# Side-chain swaps in a minibinder against a RimI-like acetylase

The target is a ribosomal protein S18 acetylase RimI-like enzyme from Stappiaceae: MARPRIGSNRSPMRTMQVRQTRGQGGMEFYLRRLAEADLAVYKALRLEALRDHPDAFGTSFEEAVGLPDTVFEQQLRSNLILGGGFEEERFDAFAGFVVPPEEKVRHKGIIWGVYARPEVRRAGLAKALIQTIIDAVQGGIEQIQLSVGAGNGPAERLYRSLGFEPYGLEKNALKTGGRYIDEILMVLHMRQD

The starting design is a 63-residue minibinder: SAKERAKRFFELFFYGPEREKAIESAVKELMEKGLSEDEAWGAVFRFMIDNPAAFEAELKKRM

Computed backbone of the complex, before any changes:
């Protein structure tokens, strides 16, 4: 039996409406940060991504499915995780952002966990999520890094369209299922405007 | 300005009126310690990027 929401458990997070204007018609996206109150939808999307795309992520589905909820709650607390979809409060995609803990590298940020459900791919939702993160951290971060599987042409093209450039290849970056996956290391140098 | 960037960021990522007041309280405190307004907003923005969990804990103390 579903319980009604109590007024104090509404998400305090603002929803941003974003219109995609390049290469497509007037597509509307609804983006907001996922927080502890969004544990259920975040966990579902994260586990779905890991299950369906084992080559795209460093964490395996088998590792993640056995983790207690507190691990996912900590991810939501310690990262800036942005969720998105075509309707308010409906999330079919997410992207995470984190600043490394060490003082000498705190001018850098890392985008991770980028995922969009198959039915919303090619609509520009993942691009909108990442662009929103880039815009939000402008002025506080000097570069953003990410990695992408060497055989993942669509993701590489997405990141290039956002201004990311390759700076290296990590051979045998992931070992999964008795095989190895190389990763392209990519960087976006932030504007100094 | 750092203030404008920080406010846009906080609008994207969290903030109803209670947290907005707590953030403004932190900014005022830093200004009382000698930072310019832009420096204070930059510092609060930097704190949130660096450690979102600690930032949220600090805001809760001010609410």
């Amino acid at each position: 039996m579903a319980r009604p929401r109590i007024g104090s458990n509404r998400s305090p997070m603002r929803t941003m409406q974003v219109r995609q204007t390049r290469g497509q018609g007037g597509m509307e996206f609804y983006l907001r940060r996922l927080a502890e109150a969004d544990l259920a939808v975040y966990k579902a999307l994260r586990l779905e991504a890991l299950r369906d795309h084992p080559d795209a992520f460093g964490t395996s589905f088998e590792e993640a499915v056995g983790l207690p909820d507190t691990v996912f709650e900590q991810q939501l607390r310690s990262n800036l995780i942005l969720g998105g979809g075509f309707e308010e409060e409906r999330f079919d995609a997410f992207a995470g952002f984190v600043v490394p803990p060490e003082e000498k590298v705190r001018h850098k940020g890392i985008i991770w966990g980028v995922y969009a459900r198959p039915e919303v791919r090619r609509a520009g939702l993942a691009k909108a999520l990442i662009q929103t993160i880039i815009d939000a951290v402008q002025g506080g971060i000097e570069q953003i890094q990410l990695s992408v599987g060497a055989g993942n042409g669509p993701a590489e093209r997405l990141y290039r369209s956002l201004g990311f450039e390759p700076y290296g290849l990590e051979k045998n970056a992931l070992k999964t299922g008795g095989r190895y996956i190389d990763e392209i290391l990519m960087v976006l140098h932030m504007r100094q405007d | 300005s750092a203030k404008e960037r920080a406010k846009r960021f906080f609008e994207l990522f969290f903030y109803g009126p209670e947290r907005e007041k707590a953030i403004e309280s932190a900014v005022k405190e830093l200004m009382e310690k000698g930072l310019s307004e832009d420096e204070a907003w930059g510092a609060v923005f930097r704190f949130m990027i660096d450690n979102p969990a600690a930032f949220e804990a600090e805001l809760k103390k001010r609410m």

The target site includes strand residues M16, R33, L80, L82 and F97, helical residues R77, S78, A136 and V137, and loops bearing M13, R14, V99, R106 and Q138 to I141. All structures and binding outcomes here are computed predictions, not measurements.

## Step 1: R to K at position 46

Does this variant retain less affinity than the starting design?

Prediction: No, it retains about the same. The swap preserves a positive charge in binder helix 3. Neither version has a reliable pose, so contacts cannot be compared, and R46 stays.

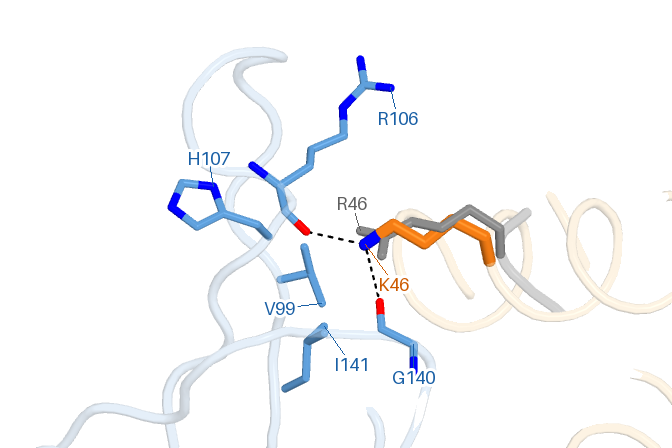
R to K at position 46, with the old side chain gray, the new one orange, and target residues including R106 and G140 blue. Here and below, any dashes link polar atoms that lie close in one sampled model; a bond that most other predictions lack is treated as absent in the text.

## Step 2: I to N at position 49

True or false: this swap strengthens binding.

Prediction: False; binding gets weaker. A polar amide replaces a hydrophobic side chain in helix 3. Lost nonpolar packing may be responsible, but neither design is placed confidently enough to tell.

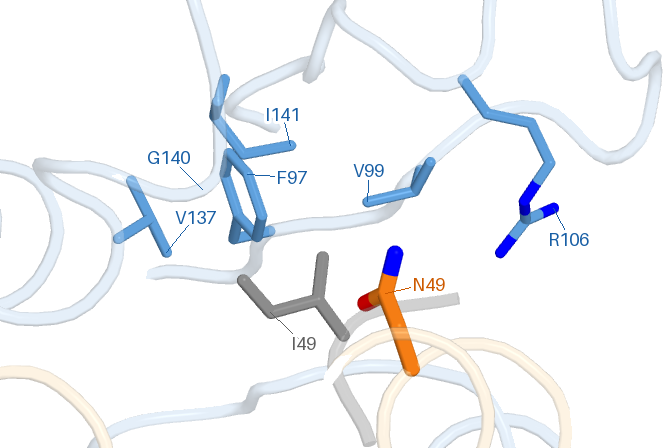
I to N at position 49, with target F97, V137 and G140.

## Step 3: Y to P at position 15

Does proline here strengthen binding?

Prediction: Yes, it does, and the swap is carried forward. The binder now takes a defined pose, with loop residue P15 against target R14. Proline restricts the backbone and may hold this loop in a suitable shape.

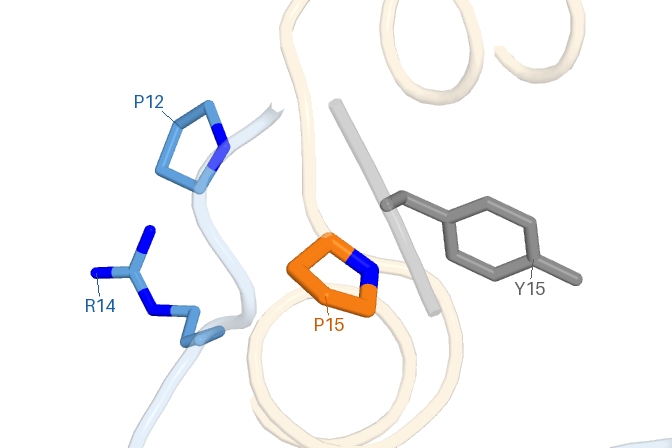
Y to P at position 15, with target P12 and R14.

## Step 4: A to S at position 53

What does this swap do to binding?

Prediction: It weakens binding. In helix 4, binder A53 rests against target R77, and their backbones share a hydrogen bond. Serine keeps the packing but loses the bond, which may explain the decline.

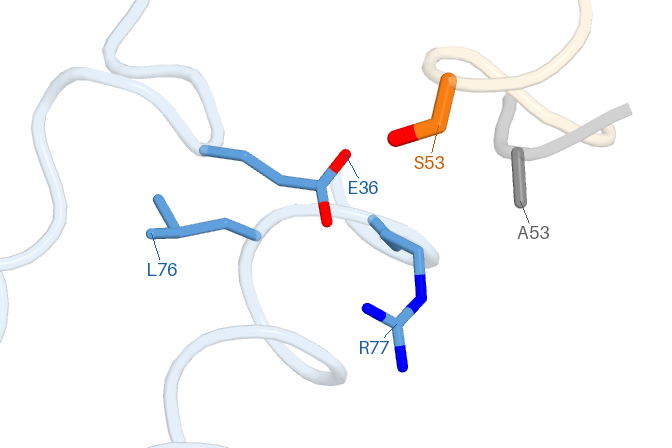
A to S at position 53, with target E36, L76 and R77.

## Step 5: E to R at position 11

Does this variant retain less affinity than the best design so far?

Prediction: No, it retains about the same. Neither residue makes lasting target contact from this spot in helix 1, which probably explains why reversing the charge matters little. E11 stays.

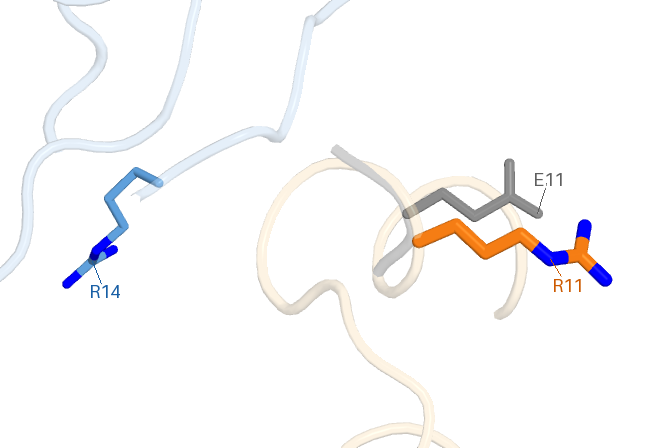
E to R at position 11, with target R14.

## Step 6: F to V at position 13

True or false: valine here strengthens binding.

Prediction: False; binding gets far weaker. Binder F13, in helix 1, lies against target R33, L80, L82 and A136, and its backbone hydrogen-bonds to R33. With valine, no dependable pose emerges. It is probably too short to cover this largely hydrophobic patch.

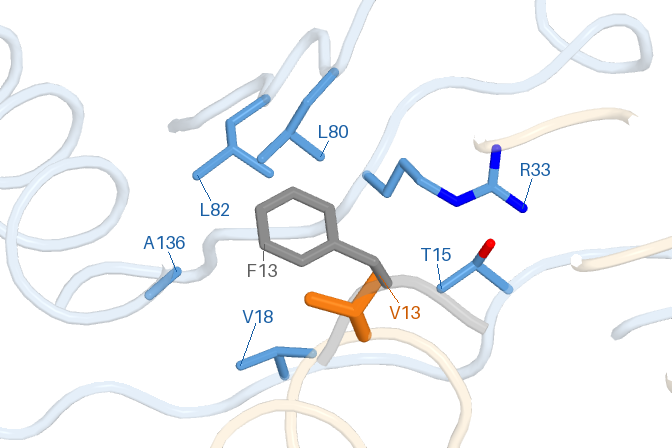
F to V at position 13, with target R33, L80, L82 and A136.

## Step 7: A to W at position 53

Does tryptophan here strengthen binding?

Prediction: No, binding gets weaker. W53 keeps both the packing and the backbone bond with target R77. Binder R5 gains a salt bridge to target D193 and binder P15 reaches target M13, but binder P52 leaves target S78. These mixed changes give no clear explanation.

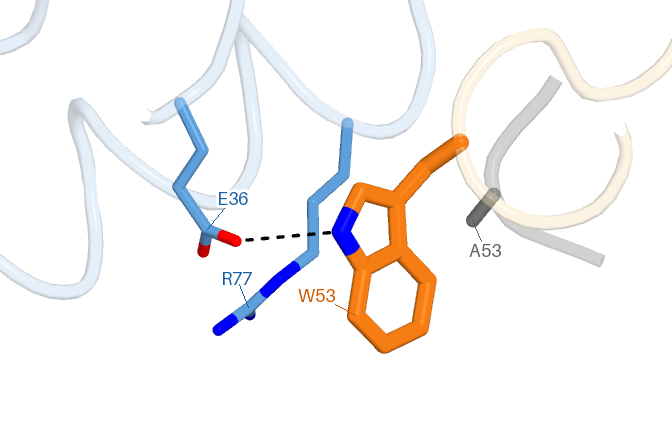
A to W at position 53, with target E36 and R77.

## Step 8: F to H at position 13

What does histidine here do to binding?

Prediction: It weakens binding greatly. The pose that seats binder F13 on target L80 and L82 becomes uncertain. Histidine is aromatic but smaller and more polar, so together with valine it suggests a need for both size and hydrophobicity.

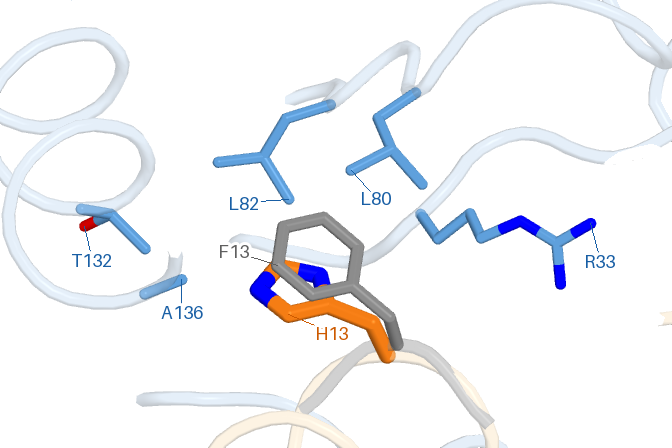
F to H at position 13, the variant laid onto the earlier pose, with target R33, L80 and L82.

## Step 9: R to V at position 46

Does this variant retain less affinity than the best design so far?

Prediction: Yes, it retains less. Binder R46 hydrogen-bonds to the backbone of target R106 and G140, whereas the variant cannot be placed reliably. Valine's lack of reach and of side-chain donors is a plausible cause.

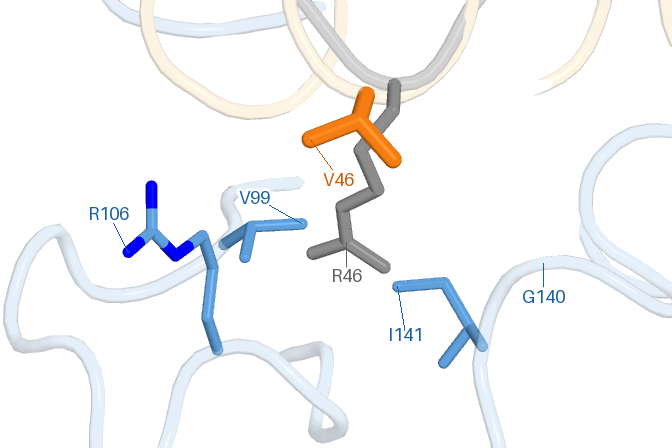
R to V at position 46, with target R106 and G140.

## Step 10: F to Y at position 14

True or false: tyrosine here strengthens binding.

Prediction: False; binding is essentially unchanged. Either ring in this binder loop leans on target R33, and the added hydroxyl appears to contribute little. F14 stays.

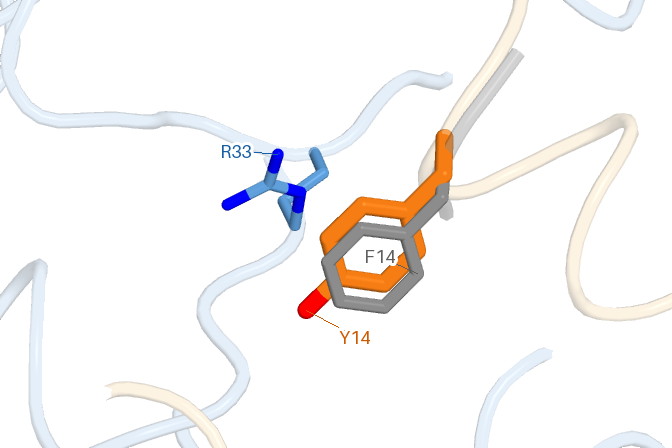
F to Y at position 14, with target R33.

## Step 11: L to Q at position 12

Does this swap strengthen binding?

Prediction: No, binding stays about the same. In helix 1, L12 touches target M16 and T132, while glutamine keeps only M16. The pose shifts: binder F13 and P52 pick up target T132 and N79 respectively, and binder M48 loses target L80. The changes may cancel out, and L12 stays.

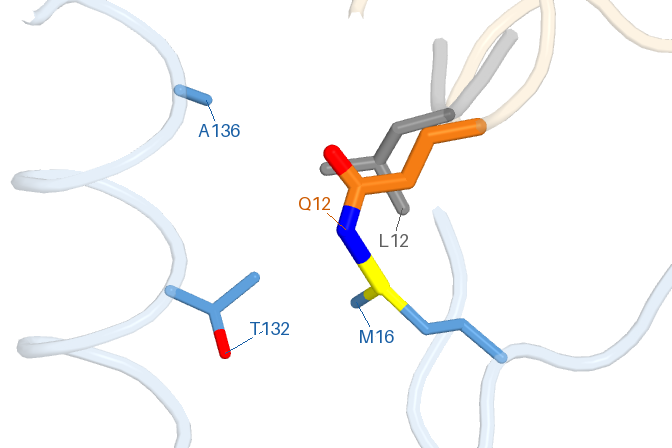
L to Q at position 12, with target M16, T132 and A136.

## Step 12: R to E at position 46

What does this charge reversal do to binding?

Prediction: It weakens binding, and the pose becomes uncertain. Glutamate cannot donate the hydrogen bonds that arginine makes to the backbone of target R106 and G140. Alongside lysine and valine, it suggests a preference for a long, positive side chain.

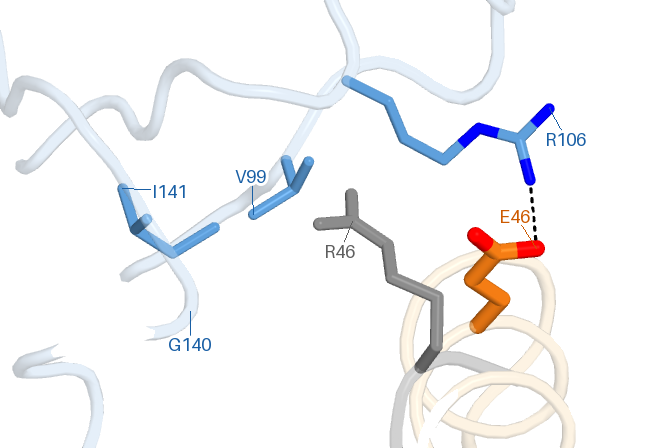
R to E at position 46, with target R106 and G140.

## Step 13: D to A at position 50

Does this variant retain less affinity than the best design so far?

Prediction: No, it holds far more, and the swap is kept. In helix 3, D50 forms a salt bridge with target R106, while alanine nestles against target V99 and R106. Binder F45 gains target G139 and G140, and binder P15 gains target M13. Binder R46 loses its bonds to the target backbone, and binder F14 loses its packing on target R33.

Closer nonpolar packing seems to outweigh the lost polar bonds, perhaps because burying aspartate means stripping away its water.

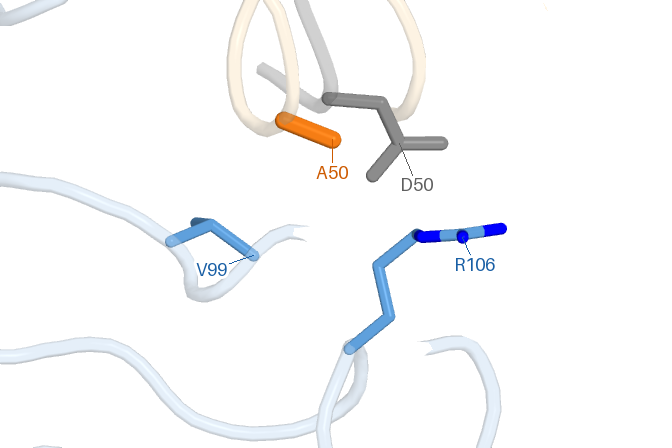
D to A at position 50, with target V99 and R106.

## Step 14: M to G at position 48

True or false: glycine here strengthens binding.

Prediction: True, binding improves greatly, and this becomes the best design so far. Neither residue in helix 3 steadily touches the target. Elsewhere, binder F9 and L12 gain target V137 and L82 respectively, while binder R5 loses its packing on target G139. Removing bulk may let helix 1 settle differently, though the contacts do not establish this.

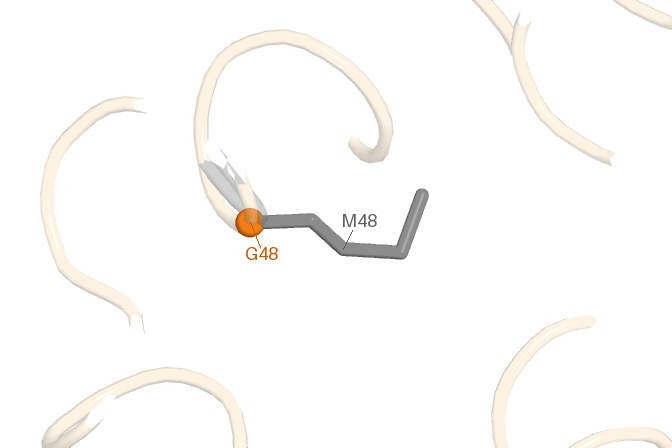
M to G at position 48, with no target residue near enough to draw.

## Step 15: F to L at position 9

Does leucine here strengthen binding?

Prediction: No, binding gets far weaker. From helix 1, F9 presses on target L80, A136 and V137, which leucine only grazes. Binder F13 loses target L82, and binder F45 loses target V137 and Q138. New hydrogen bonds from binder R5 and R8 to the target backbone apparently cannot replace the ring's packing.

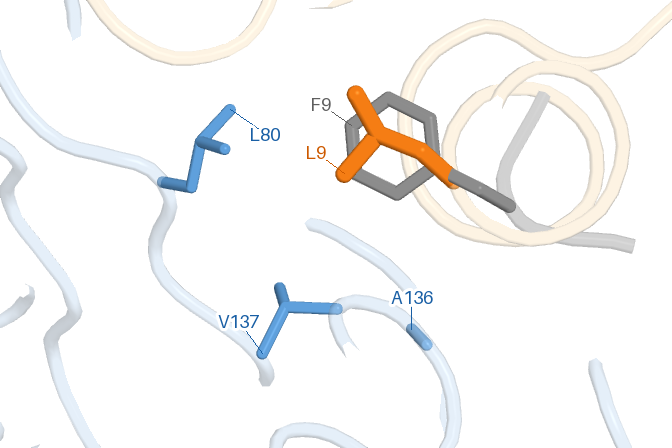
F to L at position 9, with target L80, A136 and V137.

## Step 16: R to K at position 46

What does this swap do to binding with P15, G48 and A50 now in the binder?

Prediction: Nothing notable; binding holds steady. Arginine now simply rests on target G140, and lysine brushes G139 and G140. With length and charge similar, little seems to be at stake. R46 stays.

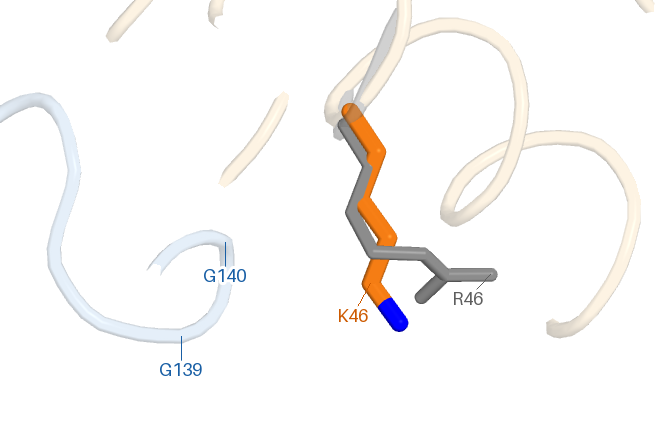
R to K at position 46, with target G139 and G140.

## Step 17: R to N at position 5

Does this variant retain less affinity than the best design so far?

Prediction: No, it retains about the same. From helix 1, both residues only skim the target around Q138 and G139, suggesting a peripheral role. Binder R8 gains hydrogen bonds to the backbone of target D135 and Q138 without evident benefit. R5 stays.

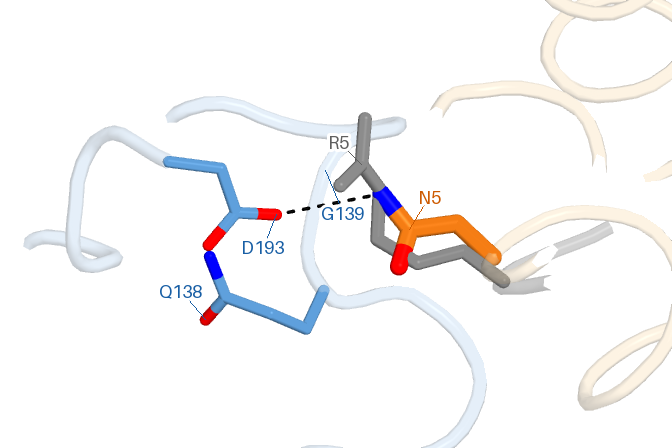
R to N at position 5, with target Q138, G139 and D193.

## Step 18: F to E at position 14

True or false: glutamate here strengthens binding.

Prediction: False; binding gets far weaker. F14 lightly touches target R33 and L80, whereas glutamate lies against target S11, P12 and M13. Binder E11 and L12 gain backbone hydrogen bonds, but binder F9 loses target L80, and binder F13 loses target L82 and its bond to R33. Since tyrosine is tolerated, a ring here may help keep those phenylalanines seated.

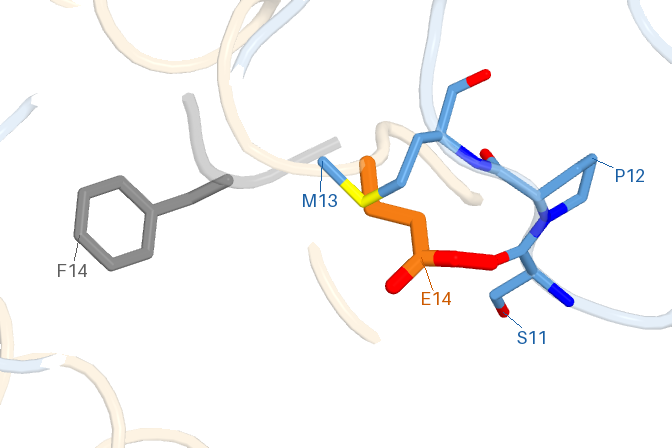
F to E at position 14, the old binder laid onto the new pose, with target S11, P12 and M13.

## The best design overall

The best design combines Y to P at position 15, D to A at position 50 and M to G at position 48. It has a confident modelled interface and is predicted to bind far better than the start.

Its sequence is: SAKERAKRFFELFFPGPEREKAIESAVKELMEKGLSEDEAWGAVFRFGIANPAAFEAELKKRM

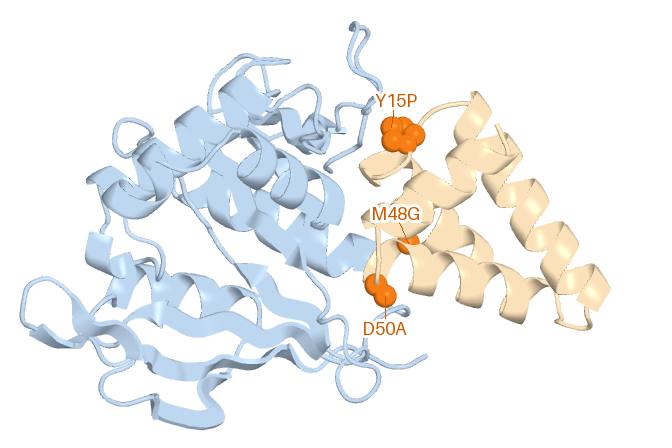
The whole final complex, with the target pale blue, the binder pale orange and side chains that differ from the start as orange spheres.

## What this target wants from a binder

The predictions favor large hydrophobic rings at binder positions 9 and 13, together covering target R33, L80, L82, A136 and V137. Binder F45 and I49 extend this nonpolar face over target F97 and V137 to G140, while binder P52 meets target S78 to L80. Positions 45 and 52 are untested.

Around that core, they favor an aromatic ring at binder position 14, proline at 15, arginine or lysine at 46, glycine at 48, and alanine at 50 and 53. Positions 5, 11 and 12 tolerate the swaps tried.

They disfavor smaller side chains at 9 and 13, acidic ones at 14, 46 and 50, valine at 46, asparagine at 49, and serine or tryptophan at 53.